Side-chain edits in a minibinder against an NlpE N-terminal domain-containing protein

The target was an NlpE N-terminal domain-containing protein from Sphingomonadaceae.

Target sequence: MIAALLAALLLAPAADPRPPASIDGYPIGGIGRQSLPAKGCAAYLFSTGATRTLVAMAGAEAGTLRIALDGKERDYARASSGTVADLGFAETTRYVAGDTALTLTMTVSRRPDLAQGALVSDATLLVERAGKDGVIMPLAGMIGCAS

Starting binder sequence: MDLYKLSKEQIKTLNLFFEIKQYRGKNGKEEEDYSPEIKEKIKKFKKLAEKYGLDFLIKQVEN

Co-folded model of the target and the binder:
């Protein structure tokens, strides 16, 4: 056994399983496993193209949207929103951090047989960064809540 | 997947998914230390997710 191959394998544990850095040609990548928040509801939004990769998590109580831009996972803070519905989300919400603004639009559908939460049948994520063209990514997913 | 037309079986699978995530959010334990009941729910969820086209959610319940 050549030690060089074992050394390369030993380096792998320092790199967590990486979500893809780019999904469907967007500069928006996947985020890793996401826990439910301790309180309130979260929206879990997946890509709709070639793969179903978790792209975004929005926490209603925390007022944050988590995405990965250019492979960097970050929380963006709610700056404004429309009227907040009963799961703590508006149809459209703006989030900001640094020179980046995110606009999340969600179509939320309740089902009587979905005990705590809702479906997000259609969503869009608009990403606006200083000095770059805006990006609009289609998403879909679900809202789940802490008990 | 078309979220407008989820079957009753897919919705039951999602309910189980969020039940498991609620347990993990409260407890923070390694999966080996979970009660037999939650371990069985995780196994059941994985089988149902594969059967009903929700296998992309399995990554979100695994340690």
């Amino acid at each position: 056994m050549i030690a060089a191959l074992l050394a390369a394998l030993l380096l792998a544990p320092a790199a967590d399983p990486r979500p893809p850095a780019s999904i469907d040609g967007y500069p928006i990548g996947g985020i890793g496993r996401q826990s439910l928040p301790a309180k309130g509801c979260a929206a879990y939004l997946f890509s709709t193209g070639a793969t179903r990769t978790l792209v975004a998590m929005a926490g209603a109580e925390a007022g944050t949207l988590r995405i990965a831009l250019d492979g960097k996972e970050r929380d963006y803070a709610r700056a404004s929103s429309g009227t907040v519905a009963d799961l703590g989300f508006a149809e459209t919400t703006r989030y900001v951090a640094g020179d980046t603004a995110l606009t999340l639009t969600m179509t939320v559908s309740r089902r009587p047989d979905l005990a705590q939460g809702a479906l997000v049948s259609d969503a869009t994520l608009l990403v606006e960064r200083a000095g770059k063209d805006g990006v609009i990514m289609p998403l879909a997913g679900m809202i789940g809540c802490a008990s | 997947m078309d979220l407008y037309k989820l079957s009753k079986e897919q919705i039951k699978t999602l309910n189980l998914f969020f039940e498991i995530k609620q347990y993990r959010g409260k407890n923070g334990k390694e999966e080996e230390d979970y009660s037999p009941e939650i371990k069985e729910k995780i196994k059941k969820f994985k089988k149902l997710a594969e059967k009903y086209g929700l296998d992309f959610l399995i990554k979100q319940v695994e340690n």

All structures here were computed, so every effect on binding is a prediction rather than a measurement.

The first candidate carried Q22L, in the binder's first helix, and was predicted to bind more weakly than the start. Q22 had rested against target L36 and S147 and hydrogen-bonded to the backbone of C145. Leucine's side chain cannot make that bond, which may explain the loss, although the variant could not be placed reliably on the target. The start remained the working design.

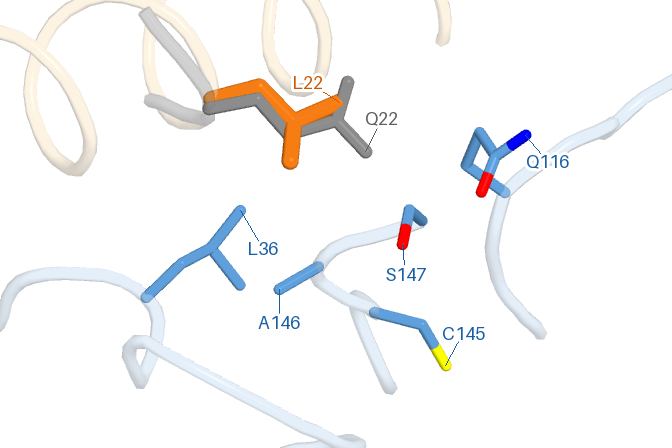
Q22L beside target L36, Q116, C145, A146 and S147, with the old side chain in gray, the new one in orange and target residues in blue. Only one of the repeated predictions is pictured each time, with dashes for its possible hydrogen bonds; the text counts only contacts that most of the models share.

L3F, in the binder's N-terminal loop, scored above the start. Leucine had lain against target strand residues S121, A140 and G141, and phenylalanine kept A140 and G141. Such small residues leave a fairly flat surface that may suit an aromatic ring, though no new contact accounted for the gain. F3 entered the working design.

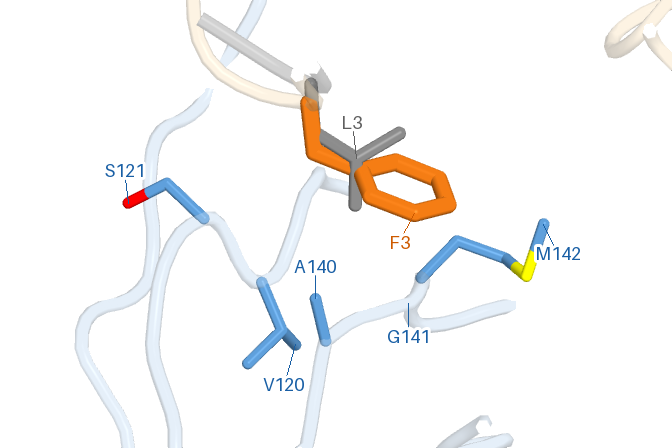
L3F with target V120, S121, A140, G141 and M142.

V61Y, in the third helix, was strongly disfavored by the calculation. Valine had only grazed target R33, and the tyrosine variant had no dependable binding pose, so the contacts left the cause open. A large ring may fit poorly at this end of the helix. V61 was retained.

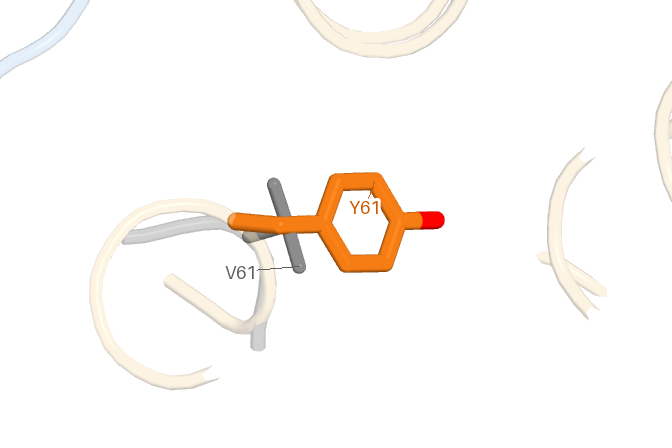
V61Y, with no target residue near enough to be drawn.

The next candidate, I11L + K26S in the first helix, was expected to be a weaker binder than the working design. I11 had nestled against target R111, D113 and L114, whereas leucine reached only D113, and the backbone of binder L6 lost its hydrogen bond to R111. Serine gave up the faint contact between K26 and target S147. Isoleucine's branching close to the backbone plausibly fitted this target loop better, but the edits were not tested apart. Both were dropped.

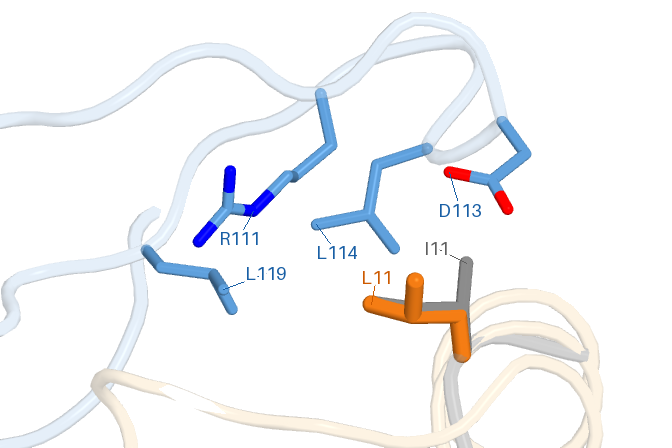
I11L with target R111, D113, L114 and L119.

E62K, in the C-terminal loop, was predicted to bind far more weakly. E62 had hydrogen-bonded through its backbone to target R33, and the variant's placement was uncertain. Lysine offers the same backbone, so charge was the likelier cause: a negative side chain had become positive near an arginine. The working design kept E62.

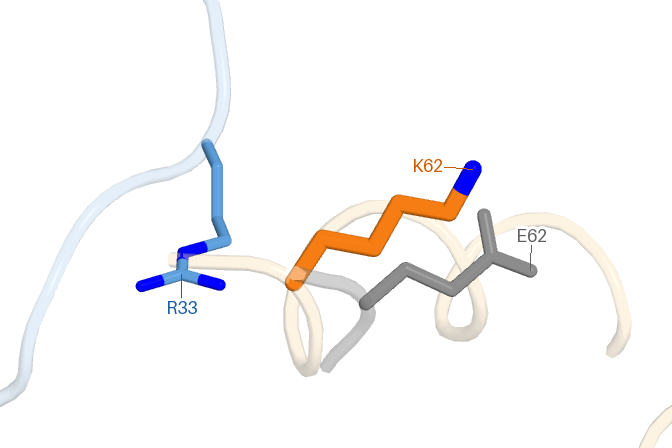
E62K and target R33, with the variant laid onto the earlier design's pose.

The calculation favored R24P, in the first helix. Binder R24 had held its positive charge close to target R33, while proline made no lasting contact with the target. Nearby, binder Q22 gained contact with target A146 and hydrogen bonds to the backbone and side chain of S147. Proline usually strains a helix, but relief of repulsion and the better seating of Q22 may have outweighed any such cost. P24 was carried forward.

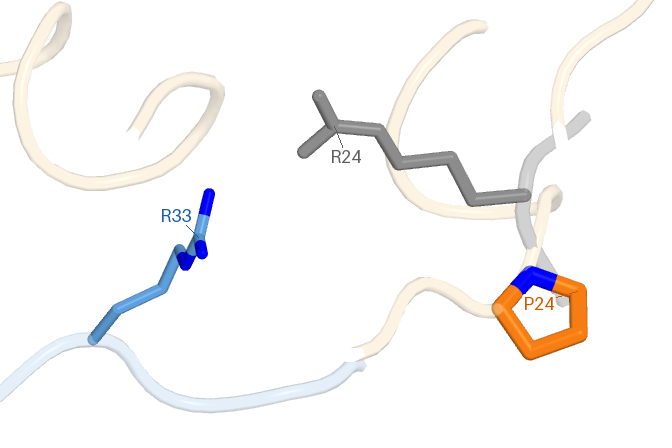
R24P with target R33.

V61W, in the third helix, scored far below the new working design and was discarded. Tryptophan lost valine's light touch on target R33 and found no stable partner. Binder Q60 moved its packing from target R33 to L54, binder F18 lost target I143, and binder F3 gained target R52. Together with V61Y, this suggested that a bulky aromatic at position 61 disturbed the fit without adding a useful contact of its own.

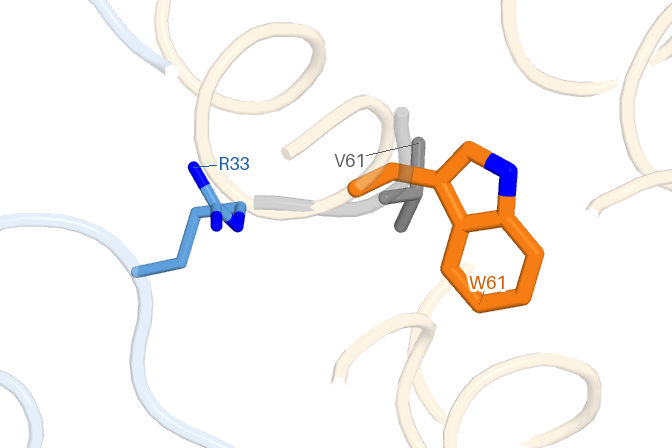
V61W with target R33.

With Q22R, in the first helix, the binder was predicted to bind more tightly. Glutamine had hydrogen-bonded to target C145 and S147 and leaned on A146. Arginine gave up S147, kept A146 and the bond to the C145 backbone, and extended to another target loop, bonding to the backbones of A115 and Q116 and lying against Q116. Its long side chain, rich in hydrogen-bond donors, seemed well suited to bridging backbone carbonyls, which leucine could not do. Elsewhere, target M142 exchanged binder F3 for F17, and binder K26 came near the like charge of target R33. R22 joined the working design.

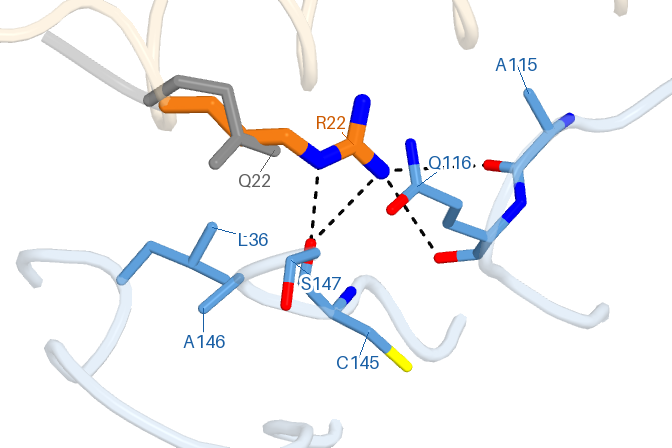
Q22R with target L36, A115, Q116, C145, A146 and S147.

K21Y + Q60H, spanning the first and third helices, was disfavored. Tyrosine preserved lysine's hydrogen bond to the backbone of target Q34 and its contact with L36, and added packing against Q34, S35 and Y44. Histidine lost glutamine's bond to the Q34 backbone and its packing on target R33, instead touching target L54 and bonding to R33 through its own backbone. Either the ring's bulk at position 21 or the loss of Q60 could have been responsible, and neither edit was kept.

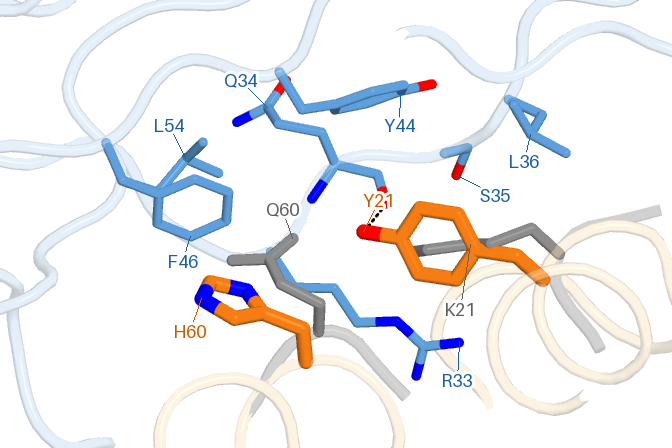
K21Y + Q60H with target R33, Q34, S35, L36, Y44, F46 and L54.

K26A + N63R, in the first helix and at the C-terminus, scored about level with the working design. Alanine removed a positive charge near target R33, but arginine put one back where asparagine had only brushed R33, while also reaching target D16. The effects may have cancelled, or both may have been small. The working design stayed as it was.

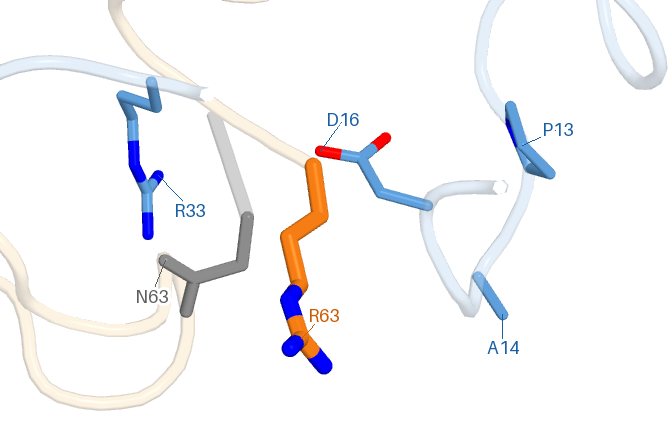
N63R with target P13, A14, D16 and R33.

Y4D, in the N-terminal loop, was expected to give a stronger binder. Tyrosine and aspartate both sat against target S121, so the direct contacts did not explain the gain, though the ring was evidently dispensable. Farther away, binder K26 no longer lay close to target R33, which may have eased some repulsion. D4 was adopted.

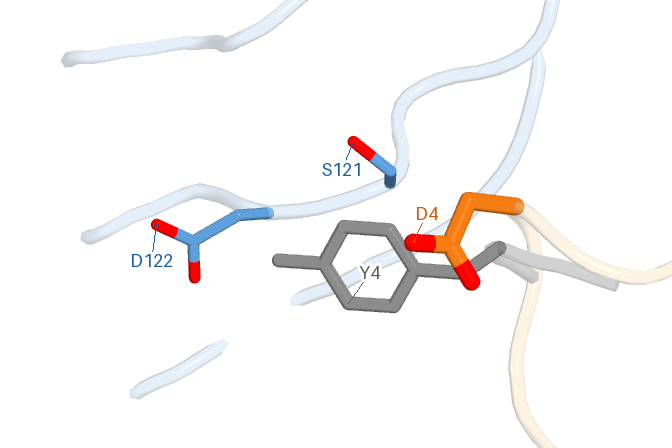
Y4D with target S121 and D122.

The candidate bearing K21W, in the first helix, was predicted to bind much more weakly. Tryptophan kept target L36 and added Y44 and M142, but lacked lysine's hydrogen bond to the Q34 backbone. Distant contacts also gave way: binder D4 left target S121, binder L6 lost its backbone bond to target R111, and binder I11 left target L119. The large ring may have won its local packing by shifting the whole binder. The edit was set aside.

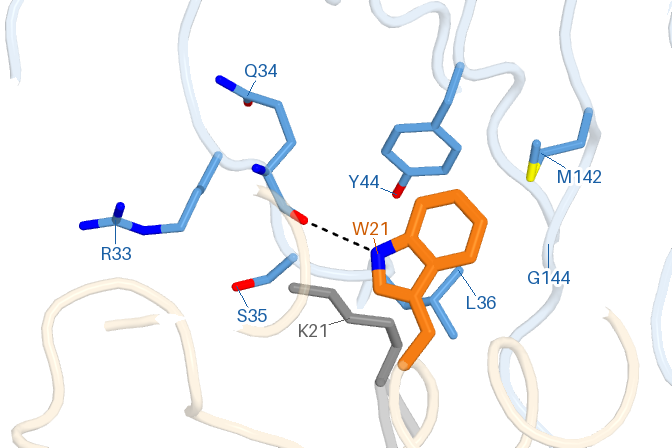
K21W with target R33, Q34, S35, L36, Y44, M142 and G144.

K29A, in the loop after the first helix, left predicted binding essentially unchanged. Neither lysine nor alanine held a persistent target contact, which fitted a side chain contributing little in this design. Binder R22 gained packing on target Q116 and binder N63 a hydrogen bond to target R33, without evident benefit. K29 stayed.

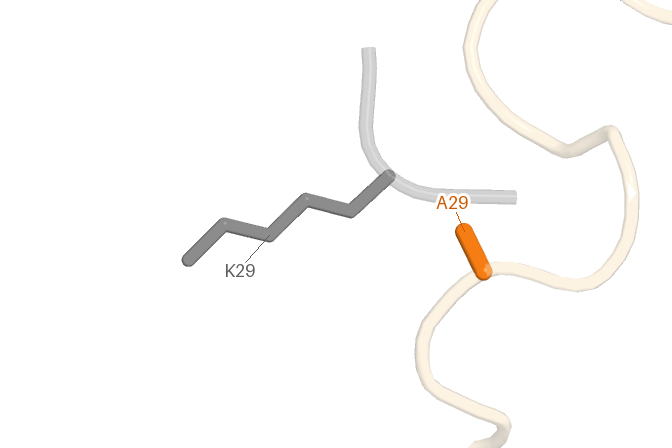
K29A, with the old binder laid onto the new pose and no target residue close enough to be drawn.

K8N, early in the first helix, was neither favored nor disfavored. Lysine had skimmed target D113, and asparagine made similarly slight contact with R111 and D113. Lysine can pair with aspartate, but any such attraction apparently mattered little at this edge of the interface. The edit was not carried forward.

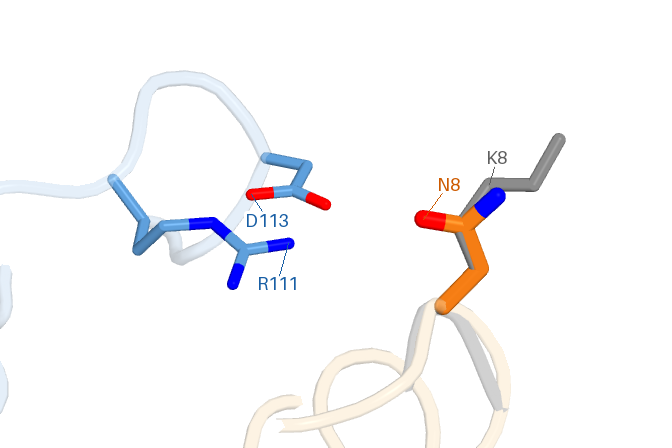
K8N with target R111 and D113.

F3Q + F18Y, in the N-terminal loop and first helix, scored far below the working design. Glutamine kept target G141 but traded A140 for V120 and S121. Binder F18 had covered target strand residues Y44, M142, I143 and G144. Tyrosine packed on only G144 of these, meeting L36 and Q116 instead and hydrogen-bonding to the I143 backbone. Binder F17 also lost target M142, and binder R22 lost its bond to target A115. Both edits put polar groups on largely nonpolar surfaces, a plausible cost that could not be assigned to either alone. Both phenylalanines were retained.

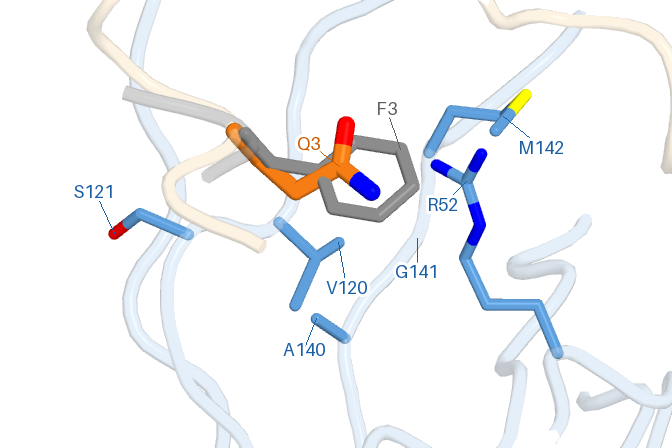
F3Q with target R52, V120, S121, A140, G141 and M142.

K21Q + P24F, both in the first helix, was predicted to bind more tightly. Glutamine kept lysine's bond to the backbone of target Q34 and its contact with L36, and both packed against and hydrogen-bonded to Y44. Phenylalanine lightly touched target R33 and S35, where proline had had no regular partner. Binder L14 and F18 gained target M142 and L114, respectively, while some contacts lapsed, including the bond from binder R22 to the target Q116 backbone. A slim, neutral amide appeared to suit position 21, but replacing proline may also have steadied the helix, so the credit belonged to the pair. Both edits were kept.

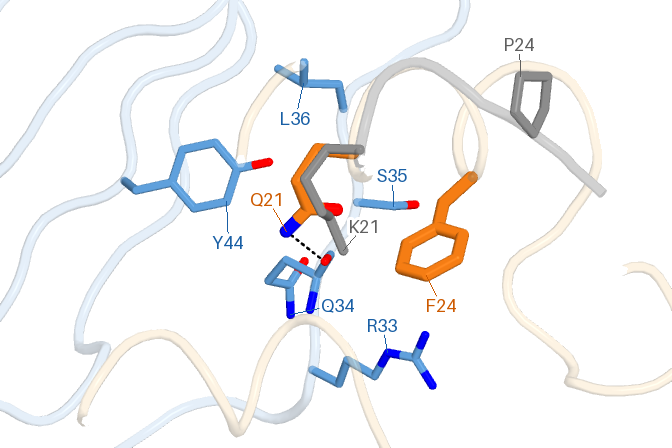
K21Q + P24F with target R33, Q34, S35, L36 and Y44.

This candidate was the best of the series. It differed from the start by L3F + Y4D + K21Q + Q22R + R24F and was predicted to bind far more tightly, with a confidently modeled interface.

Final binder sequence: MDFDKLSKEQIKTLNLFFEIQRYFGKNGKEEEDYSPEIKEKIKKFKKLAEKYGLDFLIKQVEN

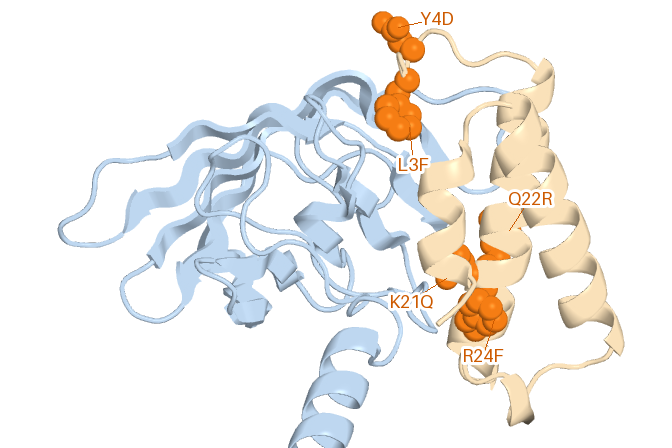
The whole final complex, with the target in pale blue, the binder in pale orange and side chains that differ from the start as orange spheres.

Overall, the predictions favored a binder that covered the target's strands with nonpolar side chains. Binder L14, F17, F18 and L57 gathered around target M142, binder F56 and L57 met target F46, and binder F3 lay over target A140 and G141. Around this center, binder I11 fitted against target R111, D113 and L114, while binder N15, Q21, R22 and Q60 hydrogen-bonded to the target's backbone. The preferred designs had an aromatic ring at position 3, aspartate rather than tyrosine at 4, a slender hydrogen-bonding side chain at 21 and a long donor at 22. Support for I11, F18, Q21, F24 and Q60 came from paired edits, and that for L14, N15, F17, F56 and L57 from modeled contacts alone.

The calculation disfavored large rings at binder position 61, tryptophan at 21, leucine at 22, and making positions 3 and 18 more polar together. Near target R33, it preferred an uncharged residue to arginine at binder position 24 and glutamate to lysine at 62, while edits at 8 and 29 made little difference. Extra local packing was no assurance of tighter predicted binding when hydrogen bonds to the target's backbone were lost along the way.